A Three-Helix Minibinder on SsrA-Binding Protein

The target was SsrA-binding protein from Burkholderia orbicola, which works with transfer-messenger RNA to rescue stalled ribosomes. The sequence used may be one domain of it. The binder was a minibinder of 78 residues. Both the structures and the binding outcomes described here were computed from models of the complex, not measured.

Target sequence: MSIIDNRKAHFDYHIEERYEAGLVLEGWEVKALRAGRGQIKEGYVVVKNAEIFLIGTHISPLPEASTHIKPDPVRTRKLLLHREEIKKLIGKVEQRGYTLVPLNFHYKGGRVKCDIALAKGKKLHDKRETEKKRDWEREKARIMRAGT

Starting binder sequence: QSYEEQIEEIFEALYKLAKKVNPRHARSLYRLQREEFEEIRREHDDDGDDARRKFRSLLNRFANNAFNMIEYFRRRRQ

The target's site had two faces. One was formed by strands and loops, where V46, F53 and I55 offered nonpolar surface beside the basic K48 and the polar N49. The other was helical, where W136, I143 and M144 lay among charged residues such as K133, E139 and K140. E94, on another helix, added an acidic spot.

In the starting model, helix 1 of the binder set I10, L14 and L17 against the target's helical face. Helix 2 placed L29 and L32 on V46, with E35 and E39 salt-bridged to K48. Helix 3 ran between the two faces, using R61 and N64 for hydrogen bonds to the target's backbone and F67 and I70 for contact with W136. Its R76 lay near K8, a residue of like charge. This design was the first incumbent, and each mutant was compared with the incumbent of its moment.

Mutant 1. Here E9F/R56K/M69Q/R76D was predicted to lower binding by a large margin, and the incumbent stayed. E9 and R56 had made no steady contact. On helix 3, M69 had packed on the target's Y44 and R76 had sat near K8. The mutant's model settled on no reliable placement, so no new contacts could be read. Replacing nonpolar M69 with a polar side chain may have contributed, but the four substitutions were not separated.

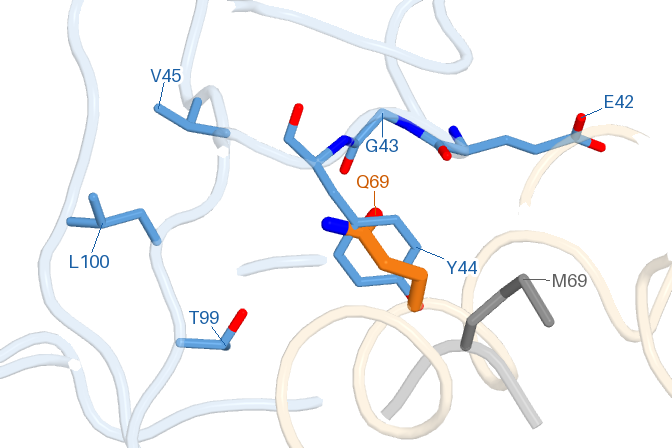
M69Q, with the old side chain in gray, the new one in orange and target residues including Y44 and T99 in blue, laid onto the incumbent's pose. Dashes in these pictures mark polar contacts in a single prediction; some don't hold up in repeat predictions, and the text doesn't count them.

Mutant 2. Swap in L29E/F67S and the binder was expected to end up weaker than the incumbent, which was kept. On helix 2, L29 had packed on the target's V46 and I55; E29 kept only V46. On helix 3, F67 had covered W136, K140 and M144; S67 kept W136 and gained hydrogen bonds to E137 and K140. The likely cost was lost nonpolar contact, at either position or both.

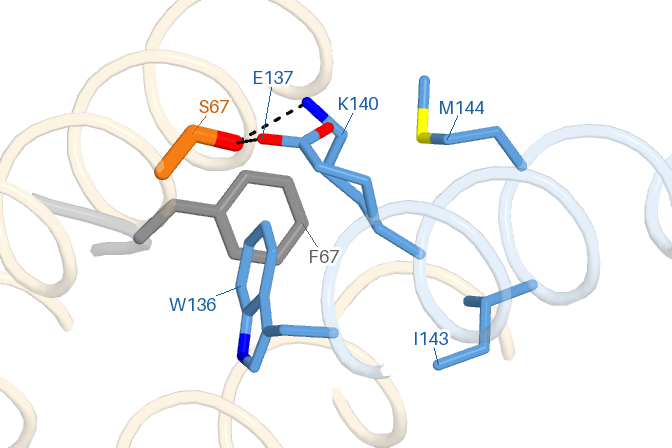
F67S beside the target's W136, E137, K140, I143 and M144.

Mutant 3. With R61F/E71L introduced, the predicted affinity of the binder for the target fell steeply, leaving the incumbent in place. Both residues sat on helix 3. R61 had hydrogen-bonded to the backbone of the target's V47 and packed on V93 and E94, while E71 had bonded to W136 and salt-bridged K140. The new model gave no dependable pose. Both substitutions removed charge, a plausible but unseparated cause.

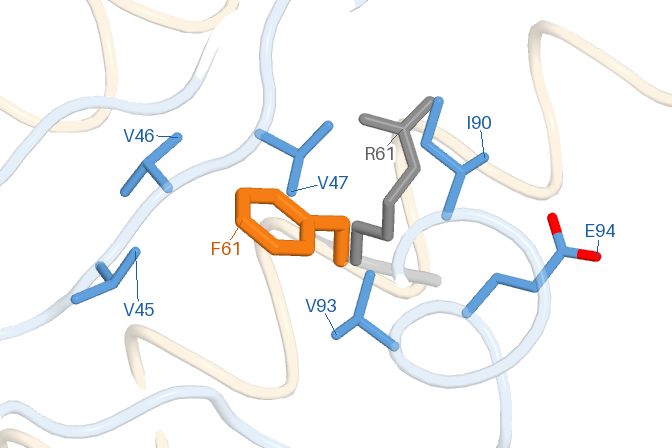
R61F near the target's V47, V93 and E94, laid onto the incumbent's pose.

Mutant 4. Effect on affinity, E36F/N60K: strongly detrimental by prediction, so the incumbent was retained. E36, on helix 2, had packed on the target's K48 and N49; N60, on helix 3, had packed on E94. How the new side chains sat could not be told from the uncertain model. Phenylalanine gave up an acid beside basic K48, which may have hurt, whereas lysine near E94 looked reasonable on charge alone.

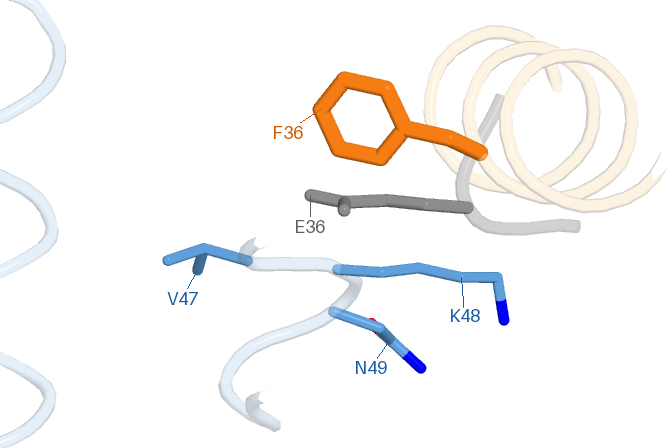
E36F near the target's V47, K48 and N49.

Mutant 5. The N60A/R61E/N68I/R74H variant's predicted binding to the target fell far below that of the incumbent, which stood. All four positions lay on helix 3. N60 had packed on E94, R61 had bonded to V47's backbone, N68 had packed on T99 and made a backbone hydrogen bond to Y44, and R74 had only grazed W136. No trustworthy pose emerged. An acid at 61 would have faced E94 with like charge, one possible reason among four changes.

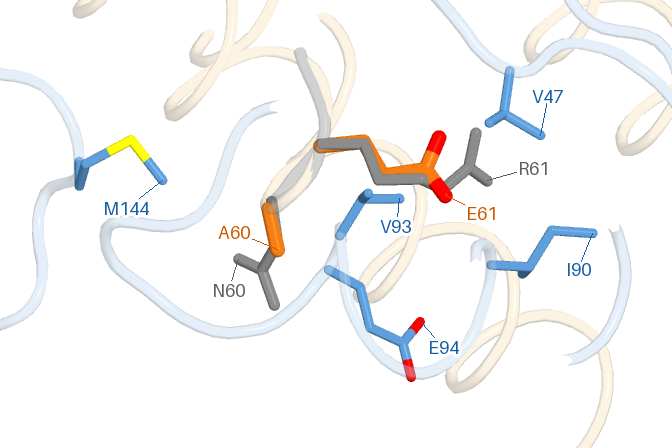
R61E and N60A near the target's V47, V93, E94 and M144, laid onto the incumbent's pose.

Mutant 6. Here L29I/N64G was predicted to lower binding, and the incumbent remained. On helix 3, N64 had hydrogen-bonded to the backbone of the target's V93, Q95, G97 and Y98; glycine, having no side chain, held none of these. On helix 2, I29 kept I55 but lost V46. The missing hydrogen bonds offered the clearer explanation, though L29I could have added to the loss.

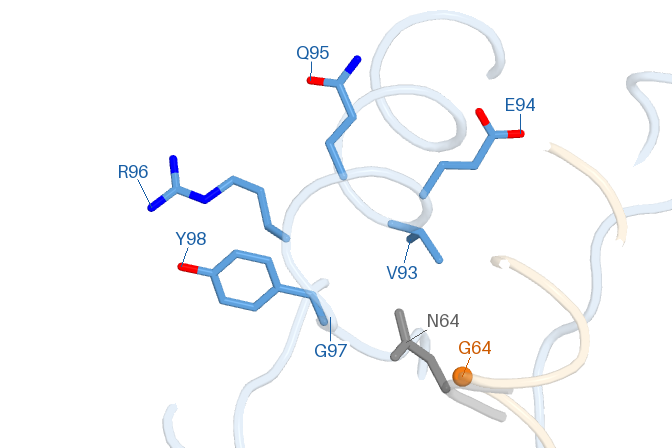
N64G beside the target's strand and loop residues V93 to Y98.

Mutant 7. Swap in L14D/N64G and the binder was expected to end up far weaker, so the incumbent held. L14, on helix 1, had packed on the target's I143 and M144, and N64 had made the backbone hydrogen bonds just described. The pose was now too uncertain to read. A charged aspartate suits a nonpolar patch poorly, and this probably compounded whatever N64G cost.

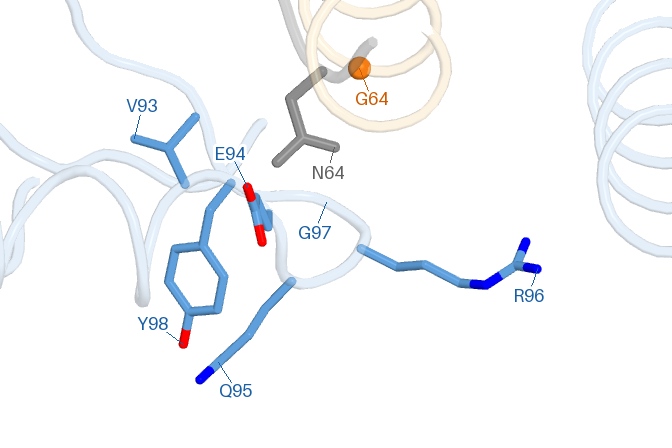
N64G, as it occurred alongside L14D, near the target's V93 to Y98.

Mutant 8. With R61Y/R74K introduced, the predicted affinity of the binder for the target dropped by a large margin, and the incumbent was unchanged. On helix 3, R61 had bonded to V47's backbone and packed on V93 and E94; R74 had scarcely met W136. Again the model found no firm pose. Tyrosine is polar but lacks arginine's charge, which may have mattered near E94, although R74K was not tested apart.

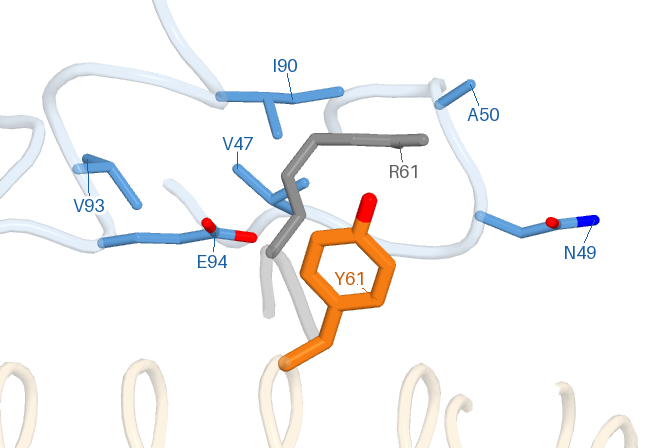
R61Y near the target's V47, N49, V93 and E94.

Mutant 9. Effect on affinity, I10K/S57R/Y72H/R76A: beneficial by prediction, and this mutant became the new incumbent. On helix 1, K10 still packed on the target's M144, adding I143 and hydrogen bonds to the backbone of M144 and A146. On helix 3, R57 exchanged a hydrogen bond to E94 for a salt bridge. H72, where Y72 had packed on E42, now bonded to Y13 and to the backbone of K41 and G43. A76 removed the like charge near K8 and made a backbone hydrogen bond to K41. Better-matched charge and polarity probably helped, but the credit cannot be divided.

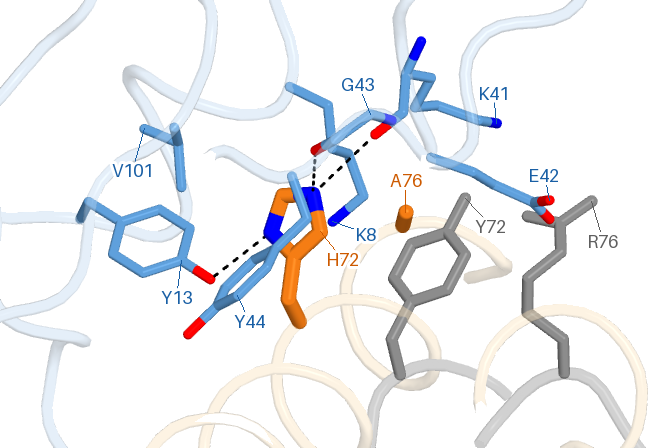
Y72H and R76A near the target's K8, Y13, K41, E42, G43, Y44 and V101.

Mutant 10. The Q6Y/H25L/E35D/F67H variant's predicted binding to the target roughly matched the incumbent's, so nothing was carried forward. Y6, on helix 1, packed on G147. On helix 2, L25 gave up a hydrogen bond to E42 for contact with I55, and D35 kept its salt bridge to K48. On helix 3, H67 still packed on W136 and E137 and gained a hydrogen bond to W136. Histidine is also aromatic, which may be why it served here.

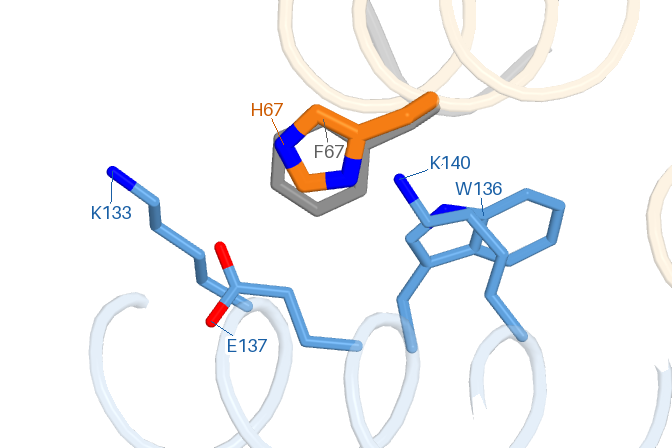
F67H near the target's K133, W136, E137 and K140.

Mutant 11. Here F67N/Q78F was predicted to lower binding, and the incumbent stayed. On helix 3, F67 had packed on the target's K133, W136 and E137; N67 kept only a hydrogen bond to W136. Residue 78, in the terminal loop, brushed K8 both before and after. The small, polar asparagine probably left W136 poorly covered.

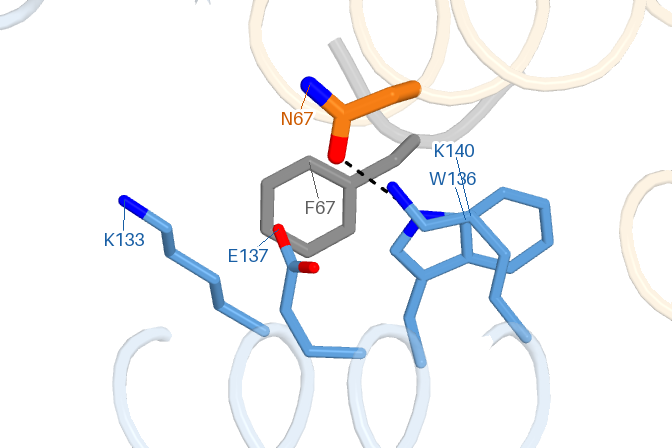
F67N near the target's K133, W136, E137 and K140.

Mutant 12. Swap in E36P/A63E/F73S/Q78N and the binder was expected to bind about as well as the incumbent, which was kept. P36, on helix 2, packed on K48 instead of N49. On helix 3, E63 added a salt bridge to K140, while S73 lost F73's contact with E42. N78, in the loop, made a backbone hydrogen bond to K8. Elsewhere, E39 lost its salt bridge to K48. Gains and losses may simply have offset each other.

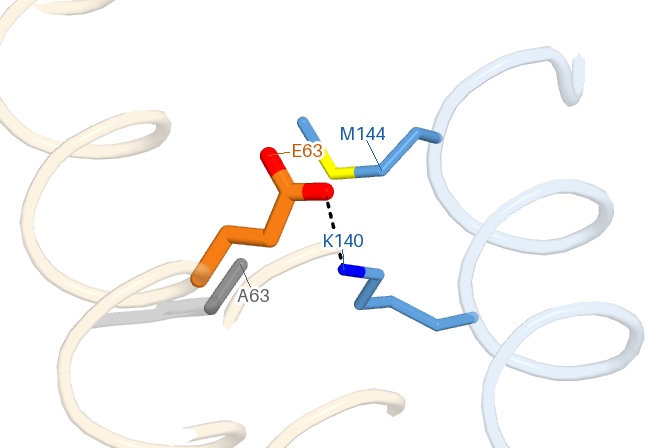
A63E near the target's K140 and M144.

Mutant 13. With S28L/F73L introduced, the predicted affinity of the binder for the target rose by a large margin, and the pair entered the incumbent. L28, on helix 2, packed on the target's I55, as S28 had; L73, on helix 3, packed on E42, as F73 had. A larger nonpolar side chain against I55 is a sensible match, but the contacts barely changed and do not account for so large a gain.

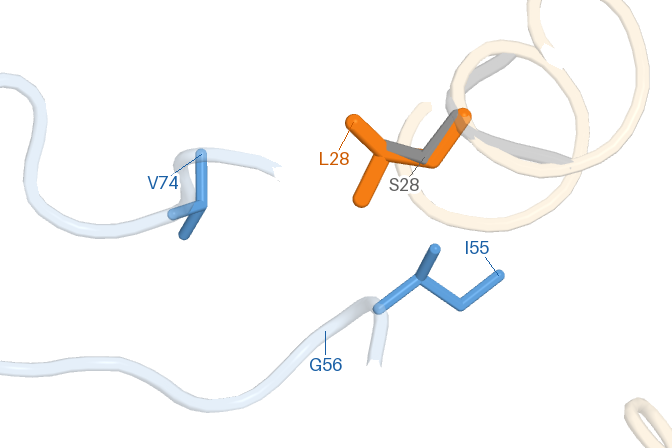
S28L near the target's I55, G56 and V74.

Mutant 14. Effect on affinity, A13M/E36H/N65M/N68F: strongly detrimental by prediction, so the incumbent stood. M13, on helix 1, still packed on I143. H36, on helix 2, lost K48 and a hydrogen bond to N49's backbone. On helix 3, M65 gave up its hydrogen bond to Y44 for packing on V46, and F68 gave up one to Y98's backbone while packing on Y13, Y44 and T99. Lost polar contacts probably outweighed the added nonpolar ones.

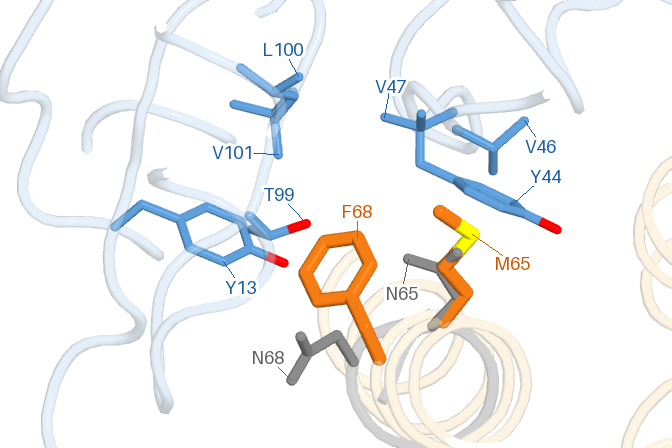
N68F and N65M near the target's Y13, Y44, V46 and T99.

Mutant 15. The E35M/F67I variant's predicted binding to the target fell far short of the incumbent's, which remained. E35, on helix 2, had salt-bridged K48; F67, on helix 3, had packed on K133, W136 and E137. The resulting pose was too doubtful to interpret. Methionine cannot pair with K48's charge, and isoleucine is not aromatic; either change, or both, could have been responsible.

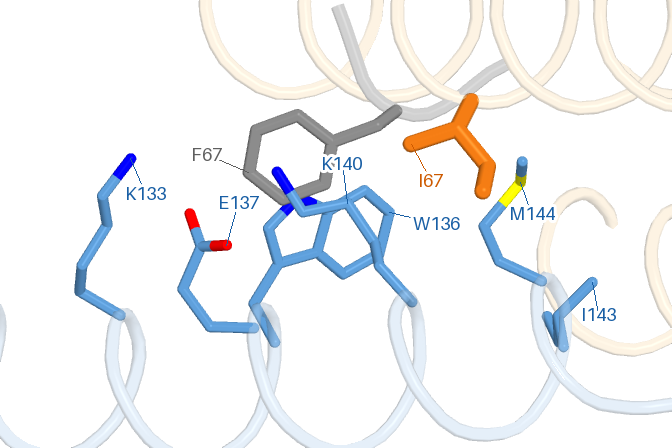
F67I near the target's K133, W136, E137, K140, I143 and M144.

Mutant 16. Here A13K/R56A was predicted to keep binding about steady, and the incumbent was not replaced. On helix 1, K13 packed on the target's I143 just as A13 had. On helix 3, A56 lost only R56's glancing contact with M144. With so little changed at the interface, a near-neutral result was unsurprising.

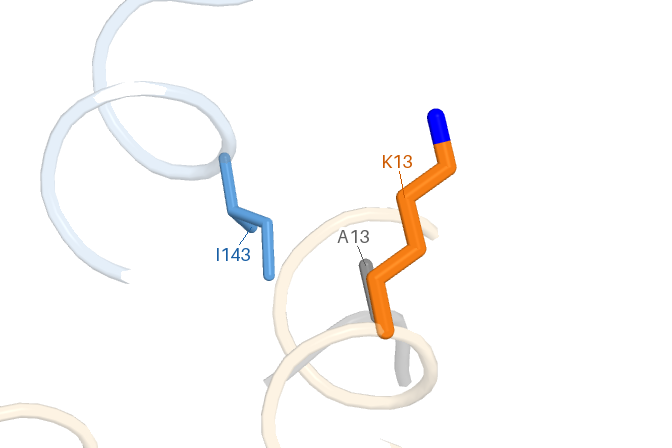
A13K beside the target's I143.

Mutant 17. Swap in L17F/N65Q and the binder was expected to end up stronger, so both substitutions were carried forward. On helix 1, F17 kept the target's W136 and E139 but lost I143. On helix 3, Q65 made a backbone hydrogen bond to Y44, packed on V46 and gained a side-chain hydrogen bond to V47's backbone. The longer glutamine may explain that added bond, though the two effects were not separated.

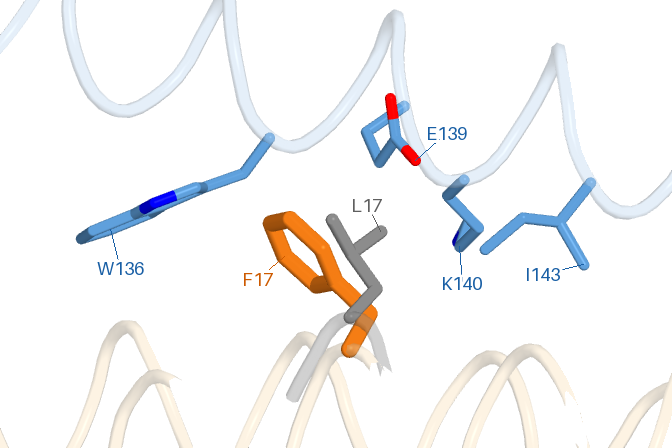
L17F near the target's W136, E139, K140 and I143.

This last mutant was the overall best, with a predicted affinity far above the starting design's. It carried I10K, L17F, S28L, N65Q, Y72H, F73L, R76A and S57R.

Final binder sequence: QSYEEQIEEKFEALYKFAKKVNPRHARLLYRLQREEFEEIRREHDDDGDDARRKFRRLLNRFANQAFNMIEHLRRARQ

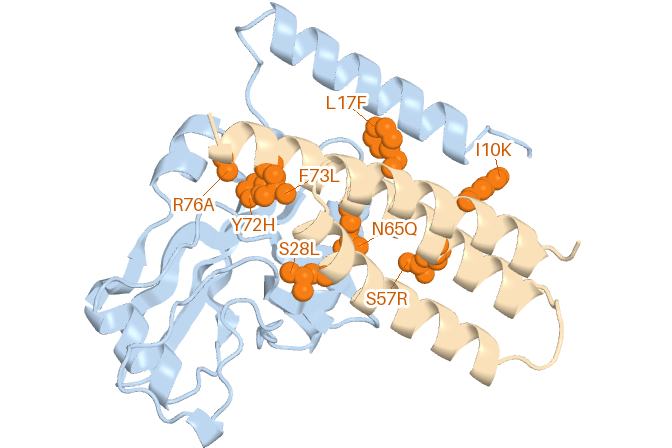
The whole final complex, with the target in pale blue, the binder in pale orange and the side chains that differ from the start as orange spheres.

What the predictions favored was a binder that matched each face of this target in kind. Against the helical face, they favored nonpolar side chains at 14 and 17, with an aromatic at 67 over W136. Histidine at 67 was tolerated in company, whereas serine, asparagine and isoleucine all appeared in weaker mutants. Lysine at 10 and arginine at 57 suited M144's backbone and the acidic E94, respectively, within a group that improved together.

Along the strands, the predictions favored leucines at 28, 29 and 32 near V46 and I55, and an acid at 35 for K48. Arginine at 61 and asparagine at 64 supplied hydrogen bonds to the target's backbone, and every mutant that replaced either was weaker, always with other substitutions present. Glutamine at 65, histidine at 72 and alanine at 76 completed the polar match around Y44, V47, Y13 and K41.

Positions 13, 36 and 56 were less decisive: each accepted a change in a near-neutral mutant, yet each also changed in a much weaker one. The predictions advised against an acid facing I143 and M144, the loss of N64's side chain, and trading polar contacts for bulk at 65 and 68. Since most substitutions arrived together, these remain tendencies to test one at a time.